# Mutating a minibinder against a DNA topoisomerase

The target is DNA topoisomerase (ATP-hydrolyzing) from Actinomycetes, or possibly one domain of it.

Target sequence: MPDEVYSWTVTTHDWTRSVDASHLAQIRERAAVYAQGGLRHLVLEVLAYADDEAAAAGRPGTVVVATGSDGSVSVRDDGRGTDTRRTSGGEIVRKPVMATKDVRFFDHASRQVLADGLPRWGMSVVAALSTTLVHENRRVDGCWRQTYHHGIPAAELVETPGDGTTGATVTFTPDSQVDGDLFLVPSDLTAFNSLRISLEDCQAPSNE

Starting binder: MIEYLKKVQPYLSLDELINLFYFMLVEAMEAFVKENGGSLTPEKRKELYKWKDEIENRFLDMAAAR

The two are predicted to dock like this:
């Protein structure tokens, strides 16, 4: 297996920032590639993430896409929330999806194309191209919120009150490199086999 | 990978430890894919993900013991 064959040479100074900053920086440096689909593509990335979660749960998920007056976009699902674990001391262990390079960056067999015809790259692209991204995780055993700026955690994970539901909410404000108009077409809403998607306060295709 | 993380974990916050693990995990997965021509066969993908699940569970057990 890979671990047995390779000697690790990871330097401590790079990981002390708690994220793969090089990966996030490379996305931003190549915004001509990763932002070419504009806000529409970033929403499709978040929807694809929610679609994976619904498929894993084995039942259709309901997702609401909403725009905020501040230019943010919110994608709220009704899944079971992102997998988390607790330490004996009560600390939360969860995968840092917003800064982790998705397998689609390096395995051709894992490639996926989204409804806009562009490659799926994963949540780190959404995070890196957002001035602010807030990830809320609602689970039966607790609710938590994490804020990011360009994929870098801006504050510690905060436990929040639950509202009696489970699921994830991603609210992000794209930076200036991303087209600011949300323009989903009908095919975007039907492209995800495990999701039922509703729009609230979103610009509708061609008639808005 | 796990043995190295055991050595360094006293010097790291939980968040730092988690991020280091996932960075190392991705690097190992990327190296494996590269050794296999940049595109995994179904058999090699199964092998990689079996290893990934095993190492991830071992890490989570270690982290949960903090």

Every structure and every change in binding described here is a prediction, not a measurement.

1. The first mutation is E27P, at a glutamate in the binder's helix 2 that has no lasting contact with the target. The modelled interface deteriorates, so the starting binder remains the working design. Proline makes no lasting contact either, and nearby binder E30 loses its salt bridge to target K101. Lacking a backbone NH, proline probably distorts the helix.

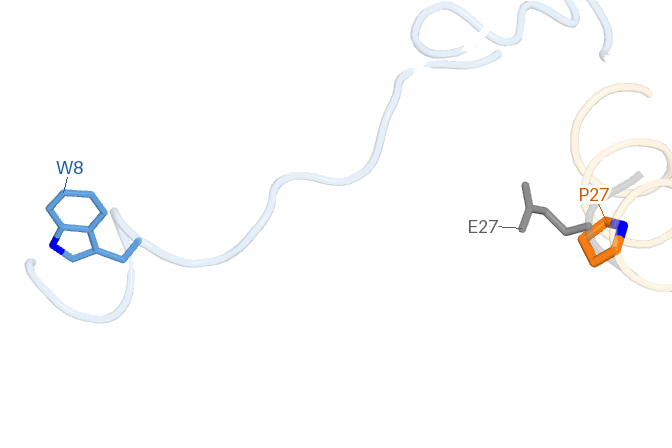
E27P near target W8, with the old side chain gray, the new one orange and target residues blue. In every panel, a dashed line is a polar contact in that particular model; the text follows the consensus of the predictions, so the two can differ.

2. L60F replaces a leucine in the binder's helix 3 that rests on target R85. The result is inferior by the score and is dropped. Phenylalanine reaches target D83, R85, V93, R94 and K95, but the binder shifts, and its F23 and M24 leave target D20 and W8. The rigid ring may fit only at the expense of packing elsewhere.

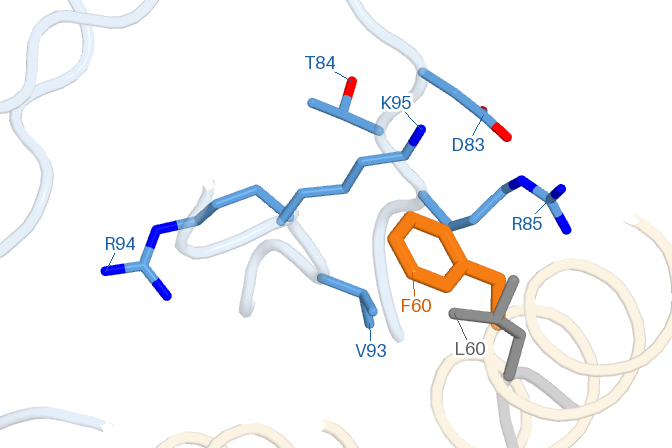
L60F with target D83, R85, V93, R94 and K95.

3. L60M puts methionine in place of the same leucine against target R85. The modelled interface improves, and this becomes the working design. M60 touches target V93 as well as R85, while binder D61 gains a salt bridge to R85. A flexible, unbranched hydrophobic chain seems able to span this patch without displacing the binder.

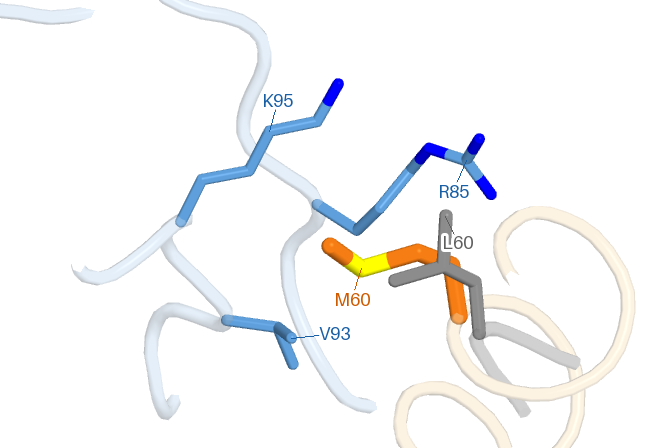
L60M with target R85, V93 and K95.

4. N19H changes a helix 2 asparagine that sits against target W15, S18 and V19 and hydrogen-bonds to the W15 backbone. By the score, the mutant is inferior. Histidine touches target S18 and P96 without that bond, the binder moves, and its loop loses backbone hydrogen bonds to target D107 and H108. The ring is probably too large to copy the amide's geometry.

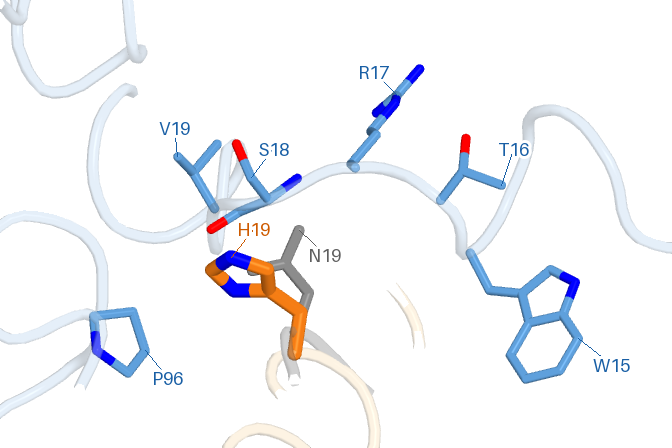
N19H with target W15, S18, V19 and P96.

5. V33K swaps a helix 2 valine, which lies against target F106 and D107, for lysine. The modelled interface deteriorates sharply. In a shifted pose, lysine hydrogen-bonds to the F106 backbone but forms no salt bridge with D107, and the valine's packing is gone. That polar contact is apparently a poor exchange for nonpolar cover over F106.

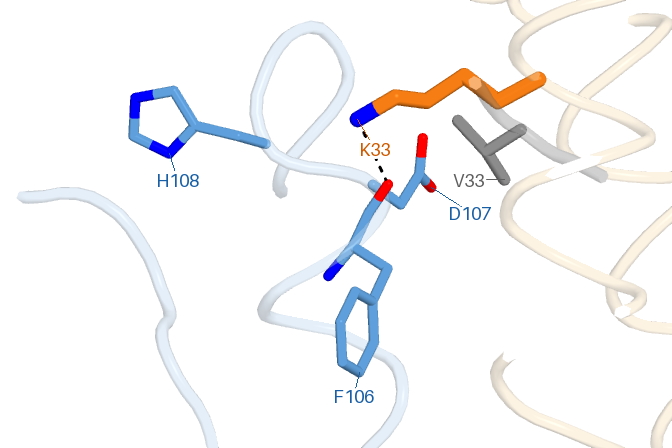
V33K with target F106, D107 and H108.

6. M60E introduces glutamate where the binder's methionine spans target R85 and V93. This trial is far inferior by the score. The binder cannot be placed reliably, so there are no new contacts to interpret. Although glutamate could in principle pair with R85, the site probably needs a hydrophobic group against V93 and the arginine's carbon chain.

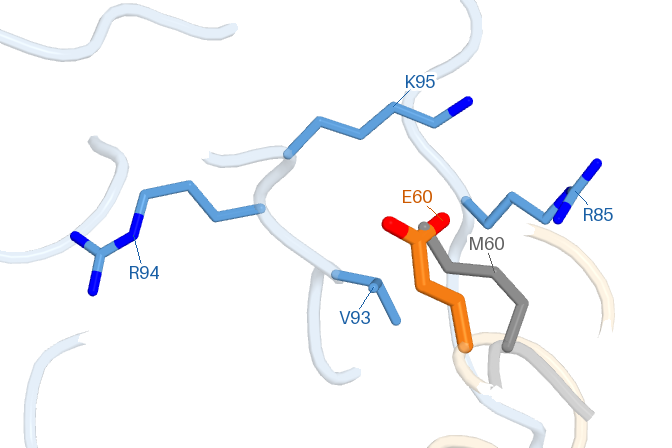
M60E with target R85, V93, R94 and K95.

7. N19V returns to the asparagine that bonds to the backbone of target W15 and also touches S18 and V19. A large deterioration of the modelled interface follows, and the binding pose becomes uncertain. Valine's side chain cannot hydrogen-bond, and its branching suits helices poorly. Together with the histidine result, this suggests a need for a compact polar residue.

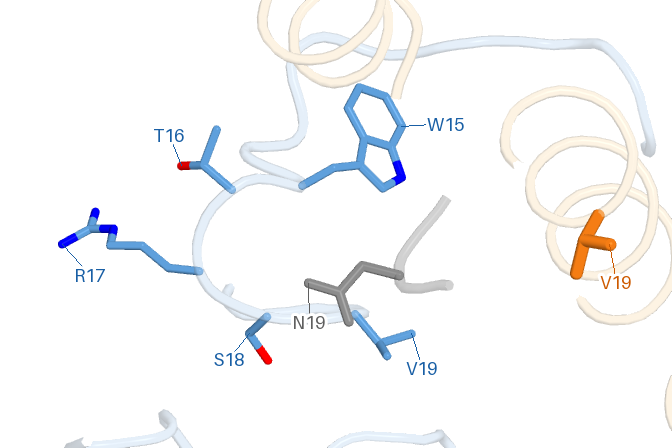
N19V laid onto the earlier design's pose, with target W15, S18 and V19.

8. E30F alters the helix 2 glutamate that forms a salt bridge with target K101 and leans on F106. The mutant proves far inferior by the score. Its ring contacts target K101, V103 and F106, but cannot pair with the lysine's charge. The added packing seems too little to repay the lost salt bridge.

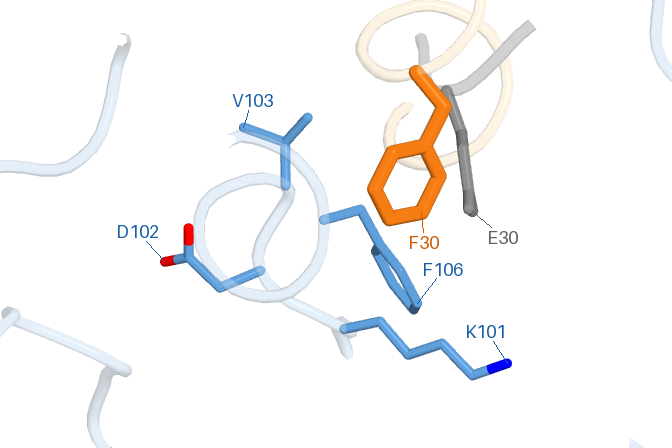
E30F with target K101, V103 and F106.

9. L40R replaces a binder loop leucine that touches target D107 and hydrogen-bonds to it through its own backbone. The modelled interface deteriorates greatly. Arginine does form a salt bridge with D107, but the backbone bond disappears, as does the one between binder G38 and target H108. An exposed charge pair may be worth less than a well-seated loop.

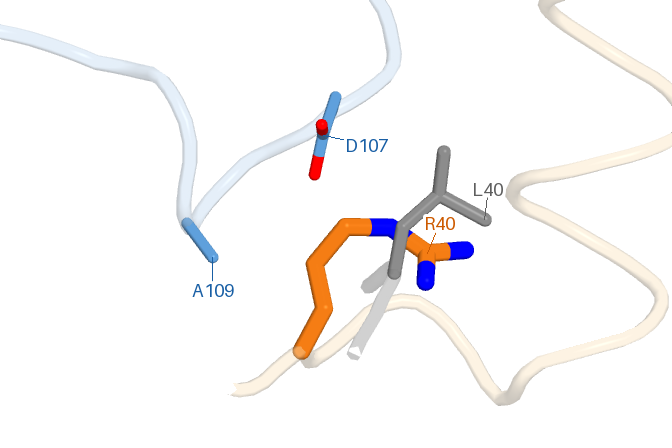
L40R with target D107 and A109.

10. V33Y tries tyrosine at the valine beside target F106 and D107. It is superior by the score and joins L60M in the working design. Tyrosine keeps both contacts and adds a hydrogen bond to D107, so it plausibly suits the aromatic and the acidic neighbour at once. The binder also resettles, which may contribute: its L20 gains a backbone bond to target S18, while its N19 reaches target P96 and gives up the bond to W15.

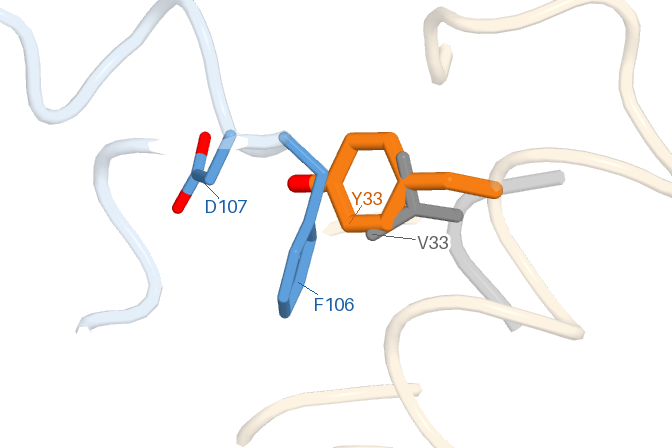
V33Y with target F106 and D107.

11. L14N changes a leucine early in helix 2 that now rests on target E91. The modelled interface deteriorates, and the leucine stays. Asparagine still touches E91 and adds a hydrogen bond to the backbone of target I92, while binder N19 loses contact with target W15. The new bond may not cover the cost of taking an amide out of water.

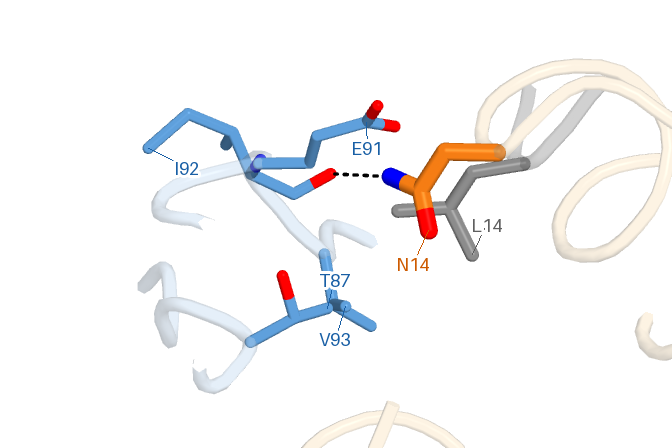
L14N with target E91, I92 and V93.

12. M29Y places tyrosine where a helix 2 methionine nestles against target V103 and F106. By the score, this is far inferior to the working design. Both contacts survive, but the binder moves and loses the backbone bond from its L20 to target S18. A stiff ring probably cannot fit the space as methionine does.

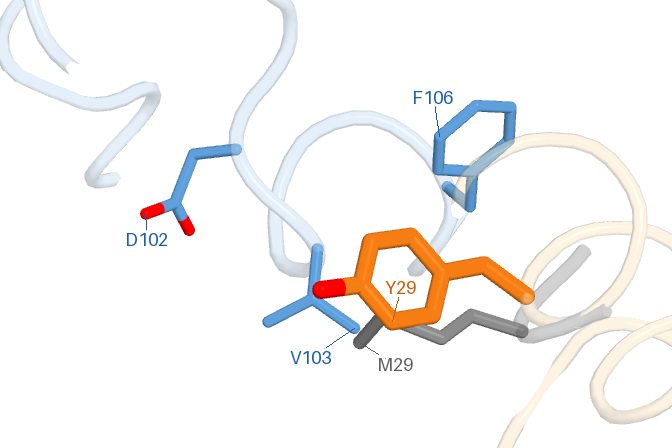
M29Y with target D102, V103 and F106, the old binder laid onto the new pose.

13. Y22V exchanges a helix 2 tyrosine lying on target K95 and P96 for valine. The modelled interface suffers a steep deterioration. In an altered pose, valine touches target P96 and T100 but misses K95, and binder I18 and N19 both leave P96. The broad ring likely provides a platform for lysine and proline that valine cannot.

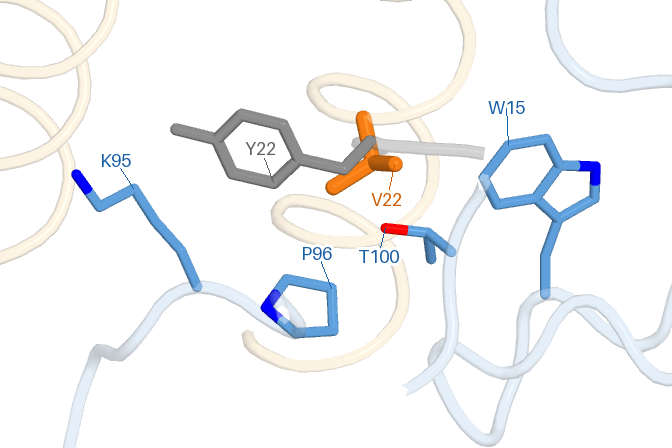
Y22V with target K95, P96 and T100.

14. M29W revisits the methionine against target V103 and F106, now with tryptophan. The mutant is far inferior by the score. Tryptophan keeps V103 but loses F106, and again the binder moves and its backbone bond to target S18 breaks. Both aromatic mutations point to a site that prefers a slim, flexible chain.

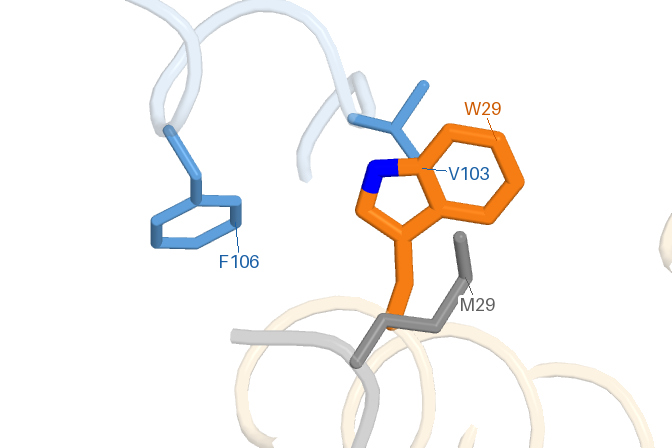
M29W with target V103 and F106.

15. L20F enlarges a helix 2 leucine that touches target S18 and shares a backbone hydrogen bond with it. The modelled interface is essentially unchanged, so the working design keeps leucine. Phenylalanine preserves both interactions; elsewhere, binder E56 pairs with target K95 and binder M60 leaves target R85. The swap may be tolerated because the hydrogen bond does not involve the side chain.

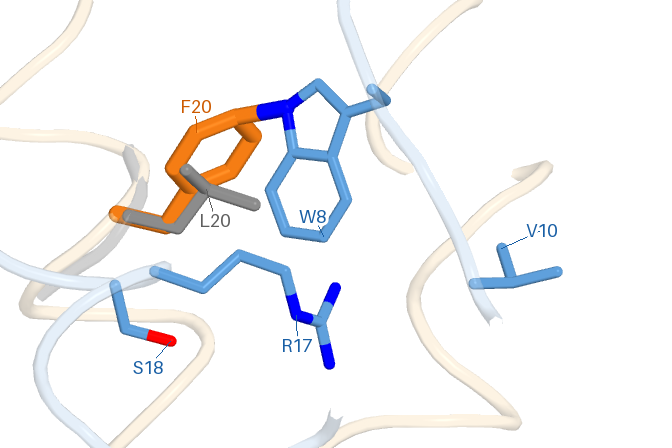
L20F with target W8, V10, R17 and S18.

16. M24E puts a charge at a helix 2 methionine that has no persistent target contact in the working design. The outcome is inferior by the score. Glutamate finds no partner either, so its own contacts do not explain the result. Binder L20 loses its backbone bond to target S18, suggesting an indirect effect.

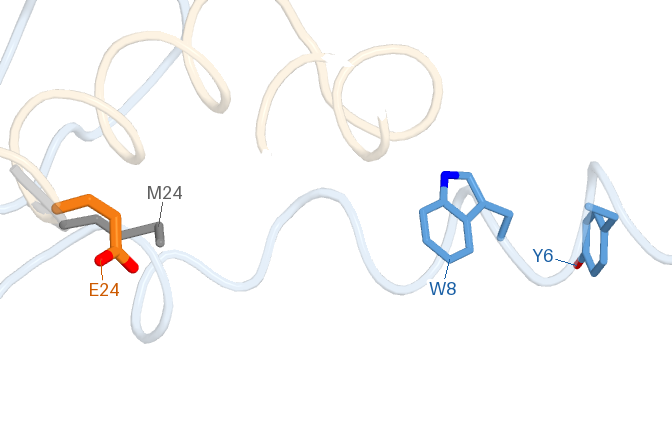
M24E with target Y6 and W8.

17. N57Q lengthens a helix 3 asparagine that only grazes target R85. The modelled interface deteriorates. Glutamine is just as marginal against R85, leaving the cause unclear. Farther away, binder E16 and N19 lose their packing on target W15, which may outweigh contacts gained elsewhere.

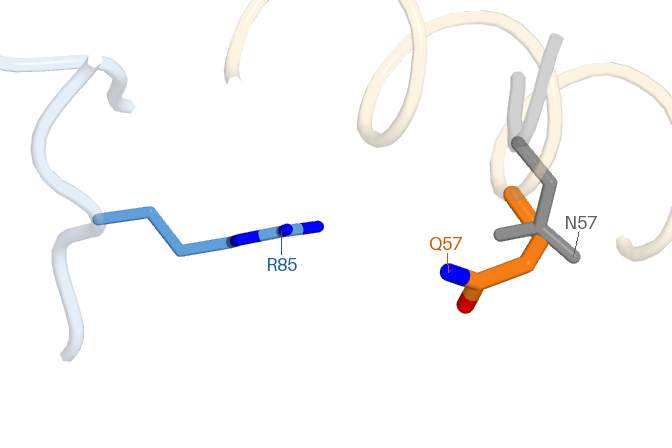
N57Q with target R85.

18. V26S substitutes serine for a helix 2 valine tucked among target T100, K101 and F106. The result is far inferior by the score. Serine only brushes K101 and F106 and no longer reaches T100. The smaller, polar side chain probably leaves a hydrophobic gap in the middle of the interface.

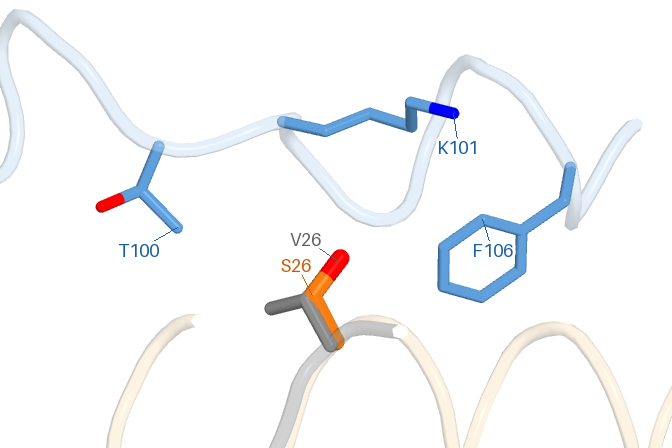
V26S with target T100, K101 and F106.

The best design overall is the working design from trial 10, carrying L60M+V33Y. It is far superior to the starting binder by the score, and its interface is predicted with confidence.

Final binder: MIEYLKKVQPYLSLDELINLFYFMLVEAMEAFYKENGGSLTPEKRKELYKWKDEIENRFMDMAAAR

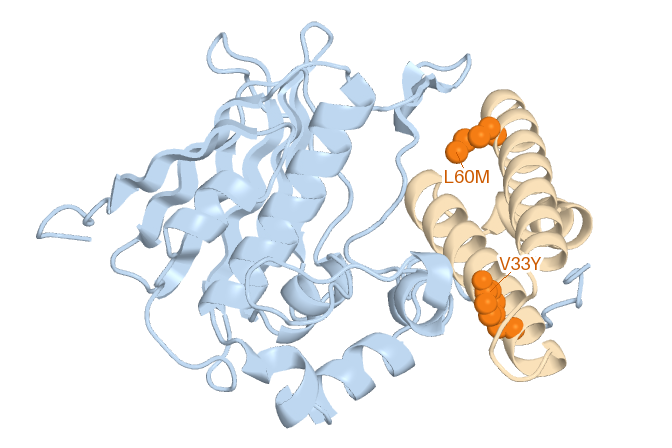
The final complex, with the target pale blue, the binder pale orange and the mutated side chains Y33 and M60 as orange spheres.

The predictions favor a binder whose helix 2 closely covers the target from T100 to D107. That means a compact hydrophobe at binder position 26, flexible methionine at 29, glutamate at 30 to pair with target K101, and tyrosine at 33 to cover target F106 and bond to D107. Earlier in the helix, they prefer leucine at 14, asparagine at 19 and a broad ring at 22 over target K95 and P96. In helix 3, methionine at 60 best suits target R85 and V93, while position 20 in helix 2 accepts leucine or phenylalanine.

The models disfavor proline at 27, bulky rings at 29 and 60, smaller side chains at 22 and 26, and the charges tried at 24, 33, 40 and 60. A new hydrogen bond or salt bridge does not by itself improve predicted binding, so weigh each one against the packing and backbone contacts it displaces.